Target, a WXG100 family type VII secretion target from a Bacteriovoracaceae bacterium: MDMKTMALQIIDLQKVAFDNGYETIVTLQDQAEKVLNAFMDQTGWFPAEGKGALLEWTTMYKKGRDDFKKAIDDGFDQLQRYISSSSLGVVQ

Starting binder, a 93-residue minibinder: DEKKKILKILKFLRIAMKIMLKLLKFLKKYIGVDDDEFDMIIEFIDNADNDFDILVDIVKNDGTDDDDDDDDVKKKFKKAKKFKKYFRKRVRR

Computed backbone of the complex, before any changes:
């Protein structure tokens, strides 16, 4: 196996690891949200205005999380393009 | 130029993986998840730093280093491939 192919497979491995870690984080955050919402509904602890503010904060962090994922996906894509287009140990 | 940009991207991705590792460990602690699959994901990502070291070496040397470095990269790759195979077996389900 040449160096280019090995590098691309290592990059793919890292992307798989990141994607799995990201999906796990999303799942856990969704579970935490459900528990918090159930607690708030059951206790009546927050007025409707407080629940609205929490929704806004949740929307903001999810956008930031999604933007972070996009930046990482773009980084992996650029890295893969660089390795693919390089003369790095290429069979020729 | 191009190489320098790619090395910056590798640094960014390495930092991003460390951030994700810290967040996963935080969520495990605070939510109290005791799941073998979750632990395996954490362990795999914790080992990601070695894989980024391999990629940095490859990029810095354009894969044209002396034979000793080439053998070392192949050893690191075999280790990573073995771990990836095990990881995919557990997670794909």
């Amino acid at each position: 196996m040449d160096m280019k192919t090995m590098a691309l497979q290592i990059i793919d491995l890292q992307k798989v690891a990141f994607d799995n870690g990201y999906e796990t984080i999303v799942t856990l955050q969704d579970q935490a949200e459900k528990v918090l919402n159930a607690f708030m509904d059951q206790t009546g602890w927050f007025p409707a205005e407080g629940k609205g503010a929490l929704l806004e904060w949740t929307t903001m962090y999810k956008k930031g999380r999604d933007d972070f994922k996009k930046a990482i996906d773009d980084g992996f894509d650029q890295l893969q393009r660089y390795i693919s287009s390089s003369s790095l140990g290429v069979v020729q | 130029d191009e190489k320098k940009k790619i090395l910056k991207i590798l640094k960014f991705l390495r930092i991003a993986m460390k951030i994700m590792l810290k967040l996963l460990k935080f969520l495990k602690k605070y939510i109290g998840v005791d799941d073998d699959e979750f632990d395996m994901i954490i362990e795999f990502i914790d080992n990601a730093d070695n894989d980024f070291d391999i990629l940095v070496d490859i990029v810095k040397n354009d894969g044209t280093d002396d034979d000793d470095d080439d053998d070392d990269v192949k050893k690191k790759f075999k280790k990573a491939k073995k771990f990836k195979k095990y990881f995919r077996k557990r997670v794909r389900r």

The site was a largely helical, hydrophobic surface, spanning roughly target Met1 to Leu28 and Phe68 to Gly89. The binder's first helix lay across both stretches, while its second and third mainly met the N-terminal one. All structures and binding effects here were predicted by computation, and none was measured. Residues belong to the binder unless marked as the target's.

Round 1 tested p.Glu2Arg/p.Lys3Arg at the start of the first helix, where Glu2 rested on target Tyr82 and Lys3 grazed it. Predicted binding was essentially unchanged. Both arginines kept those contacts, suggesting that charge mattered little at position 2.

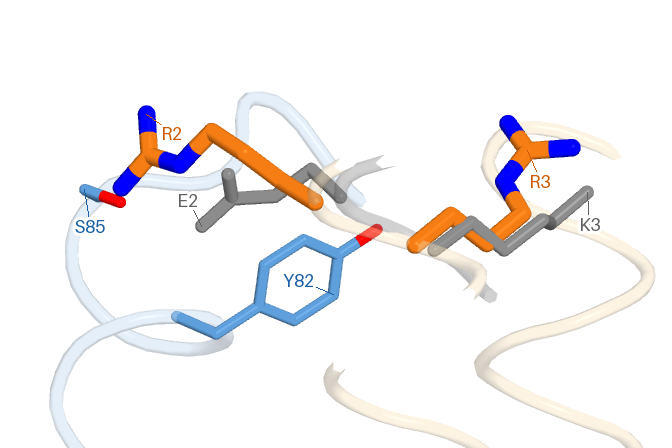
The p.Glu2Arg/p.Lys3Arg swaps near target Tyr82 and Ser85, with old side chains gray, new ones orange and target residues blue. Throughout, dashed lines are the polar contacts of just the one model drawn; the text counts only contacts that most of the models share.

Round 2 brought p.Leu13Pro/p.Lys74Gln. Leu13, in the first helix, sat against target Ile72, Gly75 and Phe76; Lys74, in the third, had no stable partner. The variant was inferior to the current lead by the score. Pro13 retained only target Phe76, Gln74 brushed target Met6, and nearby contacts rearranged. Proline lacks a backbone NH and probably distorted the helix.

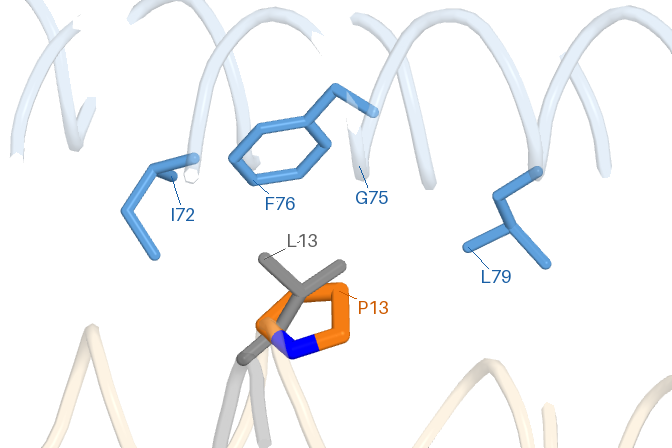
The p.Leu13Pro swap with target Ile72, Gly75, Phe76 and Leu79.

In round 3, p.Lys3Asp/p.Leu24Asn changed the lysine near target Tyr82 and a first-helix leucine lying on target Thr24 and Ile25. The predicted effect was neutral. Asp3 hydrogen-bonded to target Tyr82, while Asn24 made only faint contact. Gains and losses may have cancelled.

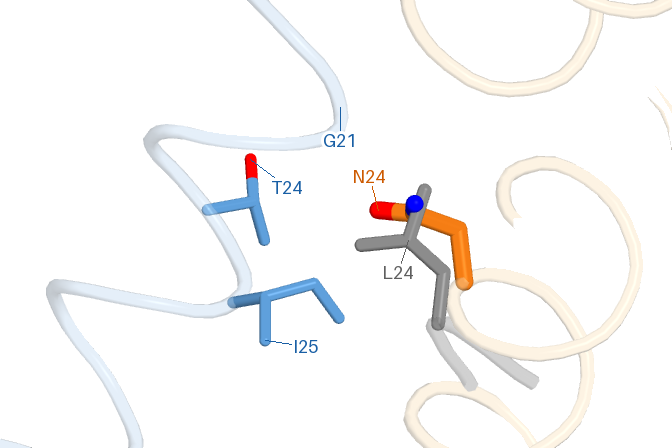
The p.Leu24Asn swap with target Gly21, Thr24 and Ile25.

Round 4 combined p.Leu10Arg/p.Leu23Lys/p.Arg88Met. The first-helix leucines touched target Leu79 and Ile25, respectively, and loop residue Arg88 skimmed target Asp12 and Val16. Predicted binding was greatly reduced. No reliable bound arrangement emerged, so new contacts could not be read. Placing two charges against hydrophobic partners was a plausible cause.

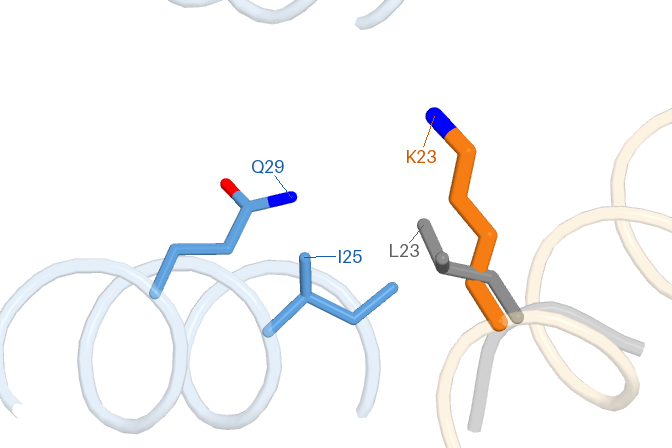
The p.Leu23Lys swap with target Ile25 and Gln29.

Round 5 tried p.Glu2Met/p.Met17Phe. Glu2 leaned on target Tyr82, and Met17, midway along the first helix, on target Gln14 and Phe18. The design was about level with the current lead by the score. Both positions kept their partners, and Phe17 also reached target Phe76, but Leu13 lost target Gly75, perhaps offsetting the gain.

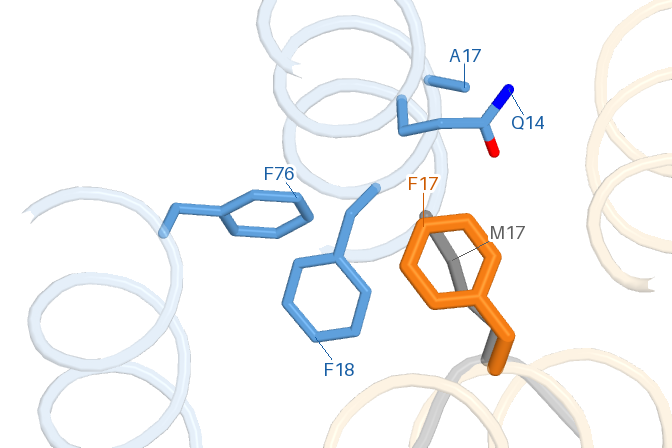
The p.Met17Phe swap with target Gln14, Ala17, Phe18 and Phe76.

Round 6 introduced p.Leu27Lys/p.Ala48Leu. Leu27, late in the first helix, covered target Ile25 and Leu28, while Ala48, in the second, lightly met target Gln14. The predicted effect was negative. Lys27 traded target Ile25 for Gln29, Leu48 pressed on target Gln14 and Ala17, and Asp51 lost its hydrogen bond to target Gln14. Either the new charge or the added bulk could have been responsible.

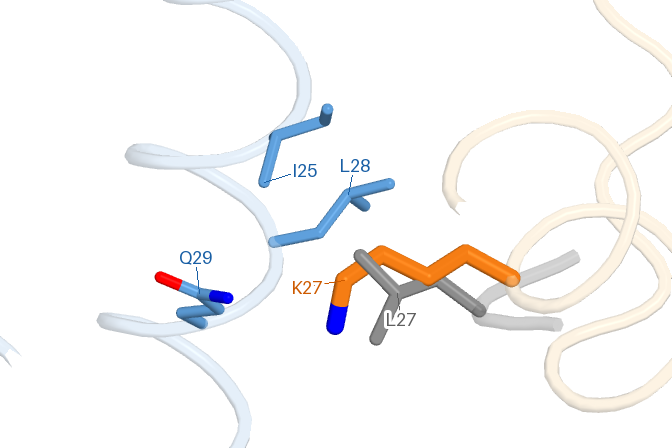
The p.Leu27Lys swap with target Ile25, Leu28 and Gln29.

In round 7 came p.Leu23Tyr/p.Phe77Lys. Leu23 touched target Ile25, and third-helix Phe77 lay on target Met1, Met6 and Gln9. Predicted binding stayed about the same. Tyr23 kept target Ile25 and hydrogen-bonded to target Gln29, whereas Lys77 had no lasting contact. The binder also shifted, and contacts formed elsewhere may have compensated.

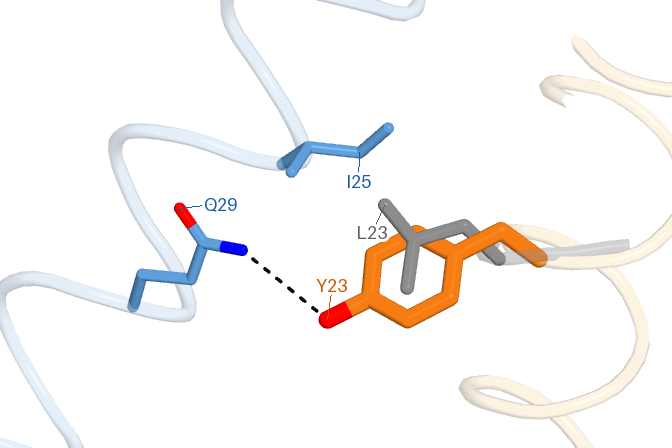
The p.Leu23Tyr swap with target Ile25 and Gln29.

Round 8 applied p.Ile9Ala/p.Ala16Met/p.Val59Glu. In the first helix, Ile9 met target Gly75 and Gln78, and Ala16 met target Phe68 and Ile72; second-helix Val59 met target Tyr82. By the score, the result was far inferior. Ala9 touched target Leu79 instead, Met16 found no new partners, and Glu59 left target Tyr82. Lys5 also lost its hydrogen bond to target Gln78. Lost packing, crowding and the new charge were all possible causes.

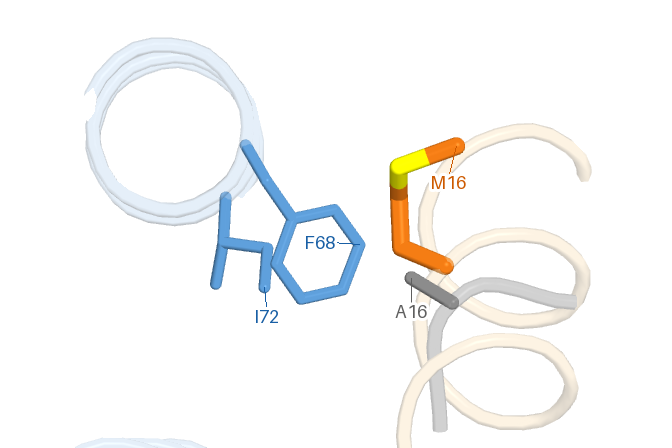
The p.Ala16Met swap with target Phe68 and Ile72.

Round 9 examined p.Leu23Gln/p.Ile45Leu/p.Ile58Lys. Leu23 rested on target Ile25. In the second helix, Ile45 grazed target Ala17 and Gly21, and Ile58 nestled among target Met3, Ala7 and Leu88. The predicted effect was strongly negative. Gln23 held target Ile25 and Leu45 settled on target Ala17, but Lys58 kept only target Met3. A charge in that nonpolar cluster was a likely cost, though not an isolated one.

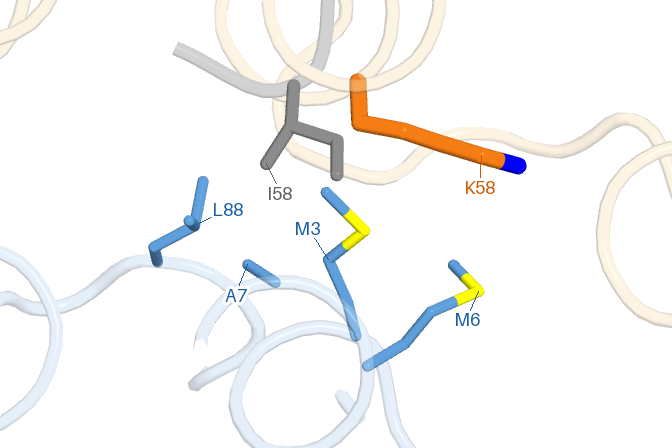
The p.Ile58Lys swap with target Met3, Met6, Ala7 and Leu88.

Round 10 tested p.Leu13His/p.Asp51Gly/p.Val73Met. Leu13 contacted target Ile72, Gly75 and Phe76. Second-helix Asp51 touched target Ile10 and hydrogen-bonded to target Gln14, and third-helix Val73 had no regular partner. Predicted binding was improved, and this design became the current lead. His13 preserved the leucine's packing and added a hydrogen bond to the backbone of target Ile72. Gly51 made only slight contact and Met73 no steady one. The histidine's bond may have helped, as may removing an acid beside target Ile10, but the swaps were not separated.

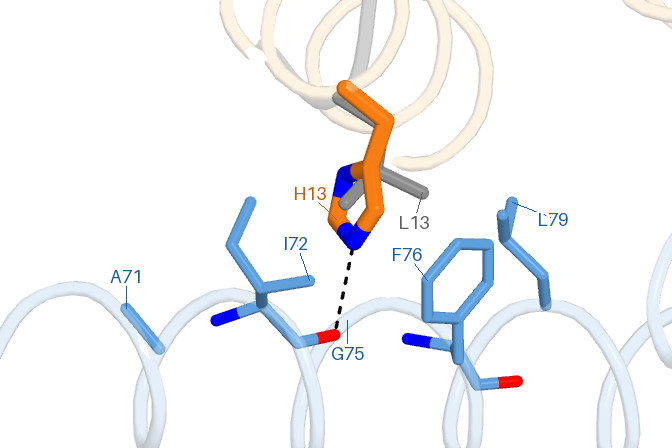
The p.Leu13His swap with target Ala71, Ile72, Gly75, Phe76 and Leu79.

Round 11 made p.Leu10Lys/p.Ile45Val in the new lead, where Leu10 lay against target Leu79 and Ile45 against target Ala17. The variant proved inferior by the score. Lys10 kept its partner and hydrogen-bonded to target Gln14, while the shorter Val45 barely reached the target. As with arginine earlier, burying a charge at position 10 was probably costly, although looser packing at position 45 could have contributed.

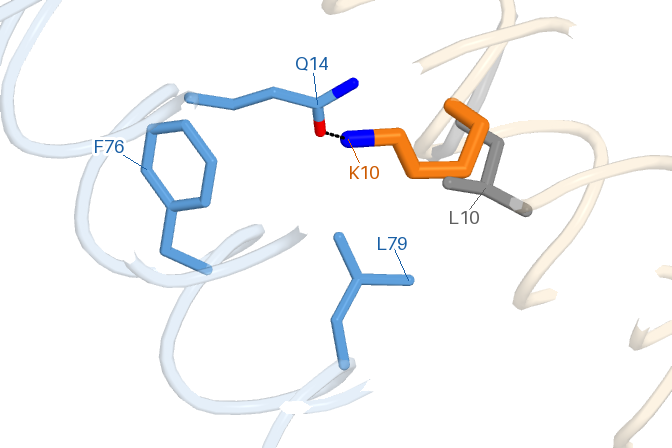
The p.Leu10Lys swap with target Gln14, Phe76 and Leu79.

Round 12 involved p.Met20Glu/p.Lys81His. First-helix Met20 spanned target Phe18, Gly21, Tyr22 and Ile25, and third-helix Lys81 brushed target Gln9 and Leu13. There was no appreciable predicted effect. Glu20 lost target Ile25 but hydrogen-bonded to the backbone of target Tyr22, possibly an even trade. His81 remained peripheral.

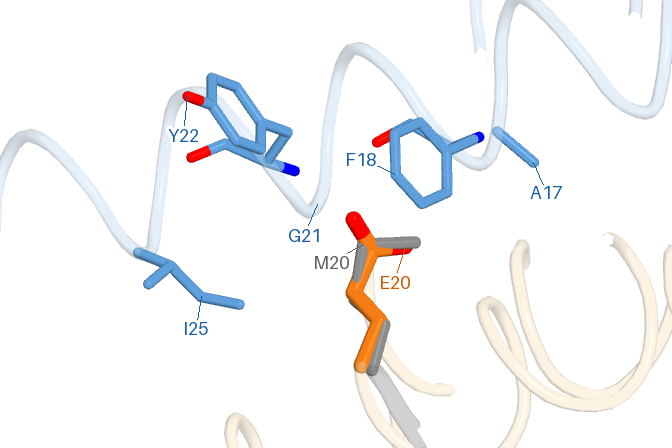
The p.Met20Glu swap with target Ala17, Phe18, Gly21, Tyr22 and Ile25.

Round 13 paired p.Met17Phe/p.Asp62Val. Met17 touched target Gln14 and Phe18, and loop residue Asp62 skimmed target Leu88 and Gly89. Predicted binding was effectively unchanged. Phe17 again added target Phe76, and Val62 made only glancing contacts. Phe44 and Ala80 both slipped off target Leu13, which may have cancelled any benefit.

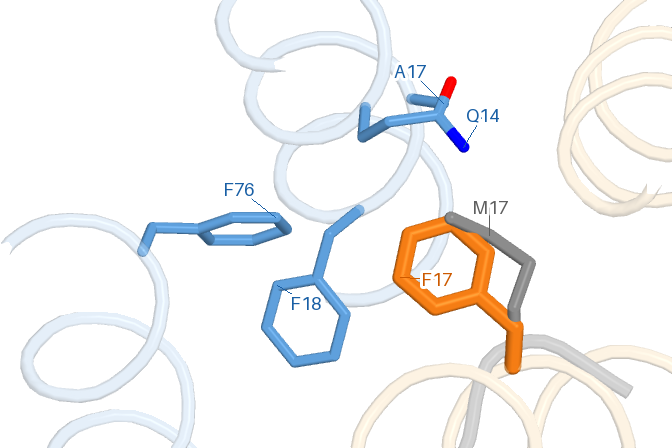
The p.Met17Phe swap with target Gln14, Ala17, Phe18 and Phe76.

Round 14 used p.Ile9Thr/p.His13Ile/p.Thr64Met. Ile9 lay on target Gly75, Gln78 and Leu79. His13 packed around target Gly75 and bonded to the backbone of target Ile72, while loop residue Thr64 had no stable contact. The design roughly tied with the current lead by the score. Thr9 hydrogen-bonded to target Gln78 as Lys5 let go, Ile13 packed against target Gly75, Phe76 and Leu79, and Met64 stayed unengaged. The histidine's bond therefore seemed dispensable, at least in this combination.

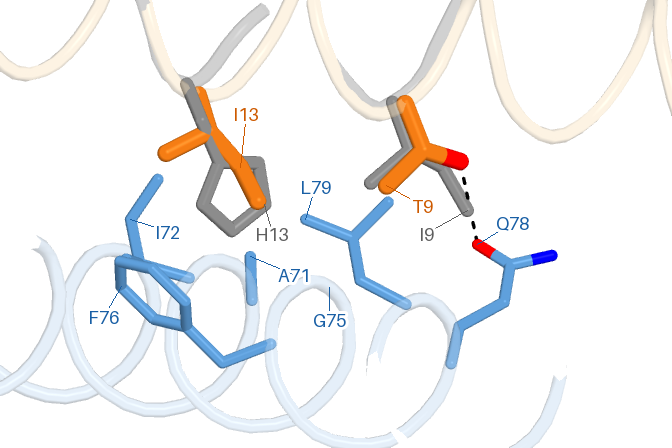
The p.Ile9Thr/p.His13Ile swaps with target Ile72, Gly75, Phe76, Gln78 and Leu79.

Round 15 tried p.Met17Phe/p.Ala80Leu. Met17 sat on target Gln14 and Phe18, and third-helix Ala80 on target Leu13. The predicted effect was positive, and both swaps entered the current lead. Phe17 added target Phe76, Leu80 bridged target Ile10 and Leu13, and Met73 now reached target Met3 and Met6, although Lys84 lost a salt bridge to target Asp12. Since Phe17 had twice appeared without benefit, the extra hydrophobic bulk of Leu80 was the likelier source, alone or together with the ring.

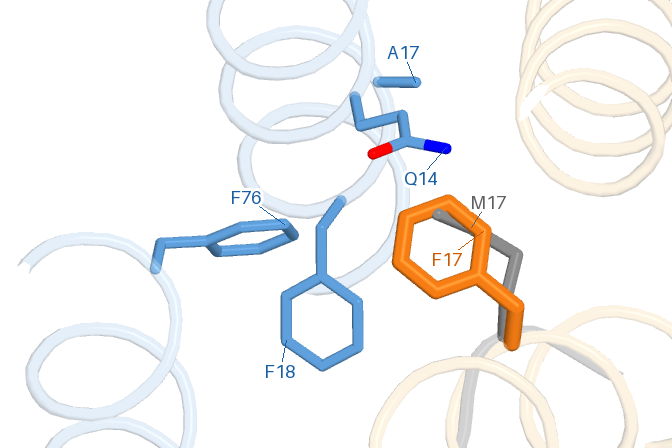
The p.Met17Phe swap with target Gln14, Ala17, Phe18 and Phe76.

Round 16 brought p.Phe44Leu/p.Lys74Ser/p.Phe77Leu. Second-helix Phe44 covered target Leu13, Val16 and Ala17, Lys74 had no steady partner, and Phe77 covered target Met1, Met6, Gln9 and Ile10. Predicted binding was reduced. Leu44 retained only target Ala17, Leu77 only target Met6, and Ser74 remained unengaged. The smaller side chains probably left hydrophobic surface uncovered. Position 77 had tolerated lysine in a shifted complex, so position 44 may have mattered more.

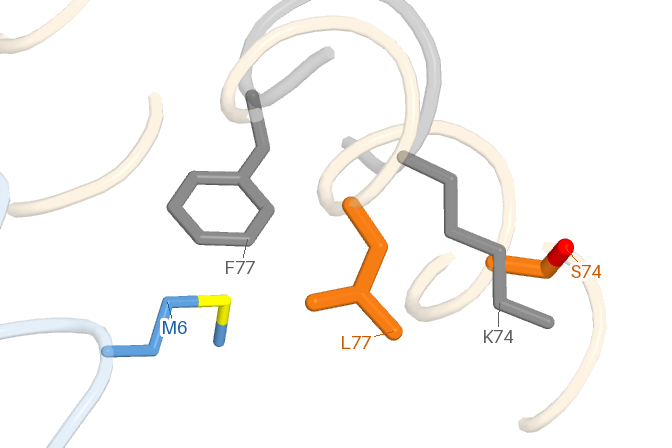
The p.Lys74Ser/p.Phe77Leu swaps with target Met6, the old binder overlaid on the new pose.

The best design overall came from round 15 and carried p.Leu13His/p.Met17Phe/p.Asp51Gly/p.Val73Met/p.Ala80Leu. It was far superior to the start by the score, and its interface was predicted with confidence.

Final binder: DEKKKILKILKFHRIAFKIMLKLLKFLKKYIGVDDDEFDMIIEFIDNADNGFDILVDIVKNDGTDDDDDDDDMKKKFKKLKKFKKYFRKRVRR

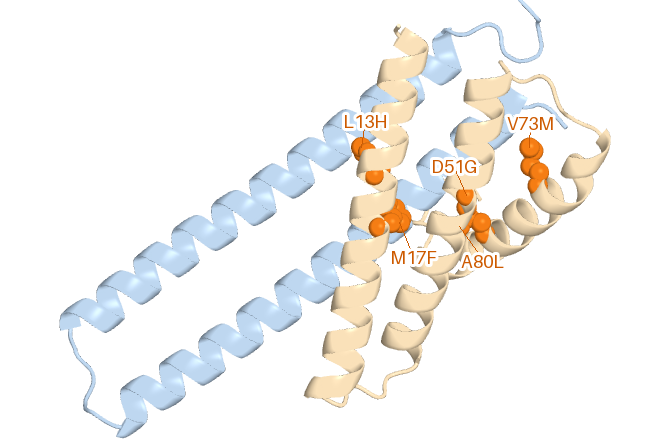
The final complex, with the target pale blue, the binder pale orange and side chains that differ from the start as orange spheres.

The predictions favored broad hydrophobic coverage from all three binder helices, though every swap was judged in combination. In the first helix, that meant leucine at 10 against target Leu79, histidine or an aliphatic residue at 13 over target Gly75 and Phe76, phenylalanine or methionine at 17 by target Phe18, and nonpolar bulk at 23 and 27 near target Ile25 and Leu28. In the other helices, it meant aromatic rings at 44 and perhaps 77, isoleucine at 58 by target Met3 and Leu88, and leucine at 80 across target Ile10 and Leu13. Polar side chains were tolerated at 9 and 20, where they found hydrogen bonds, and positions 2 and 3 were permissive. The predictions argued for avoiding proline at 13, positive charge at 10, 23, 27 and 58, and smaller replacements for both phenylalanines at 44 and 77 together.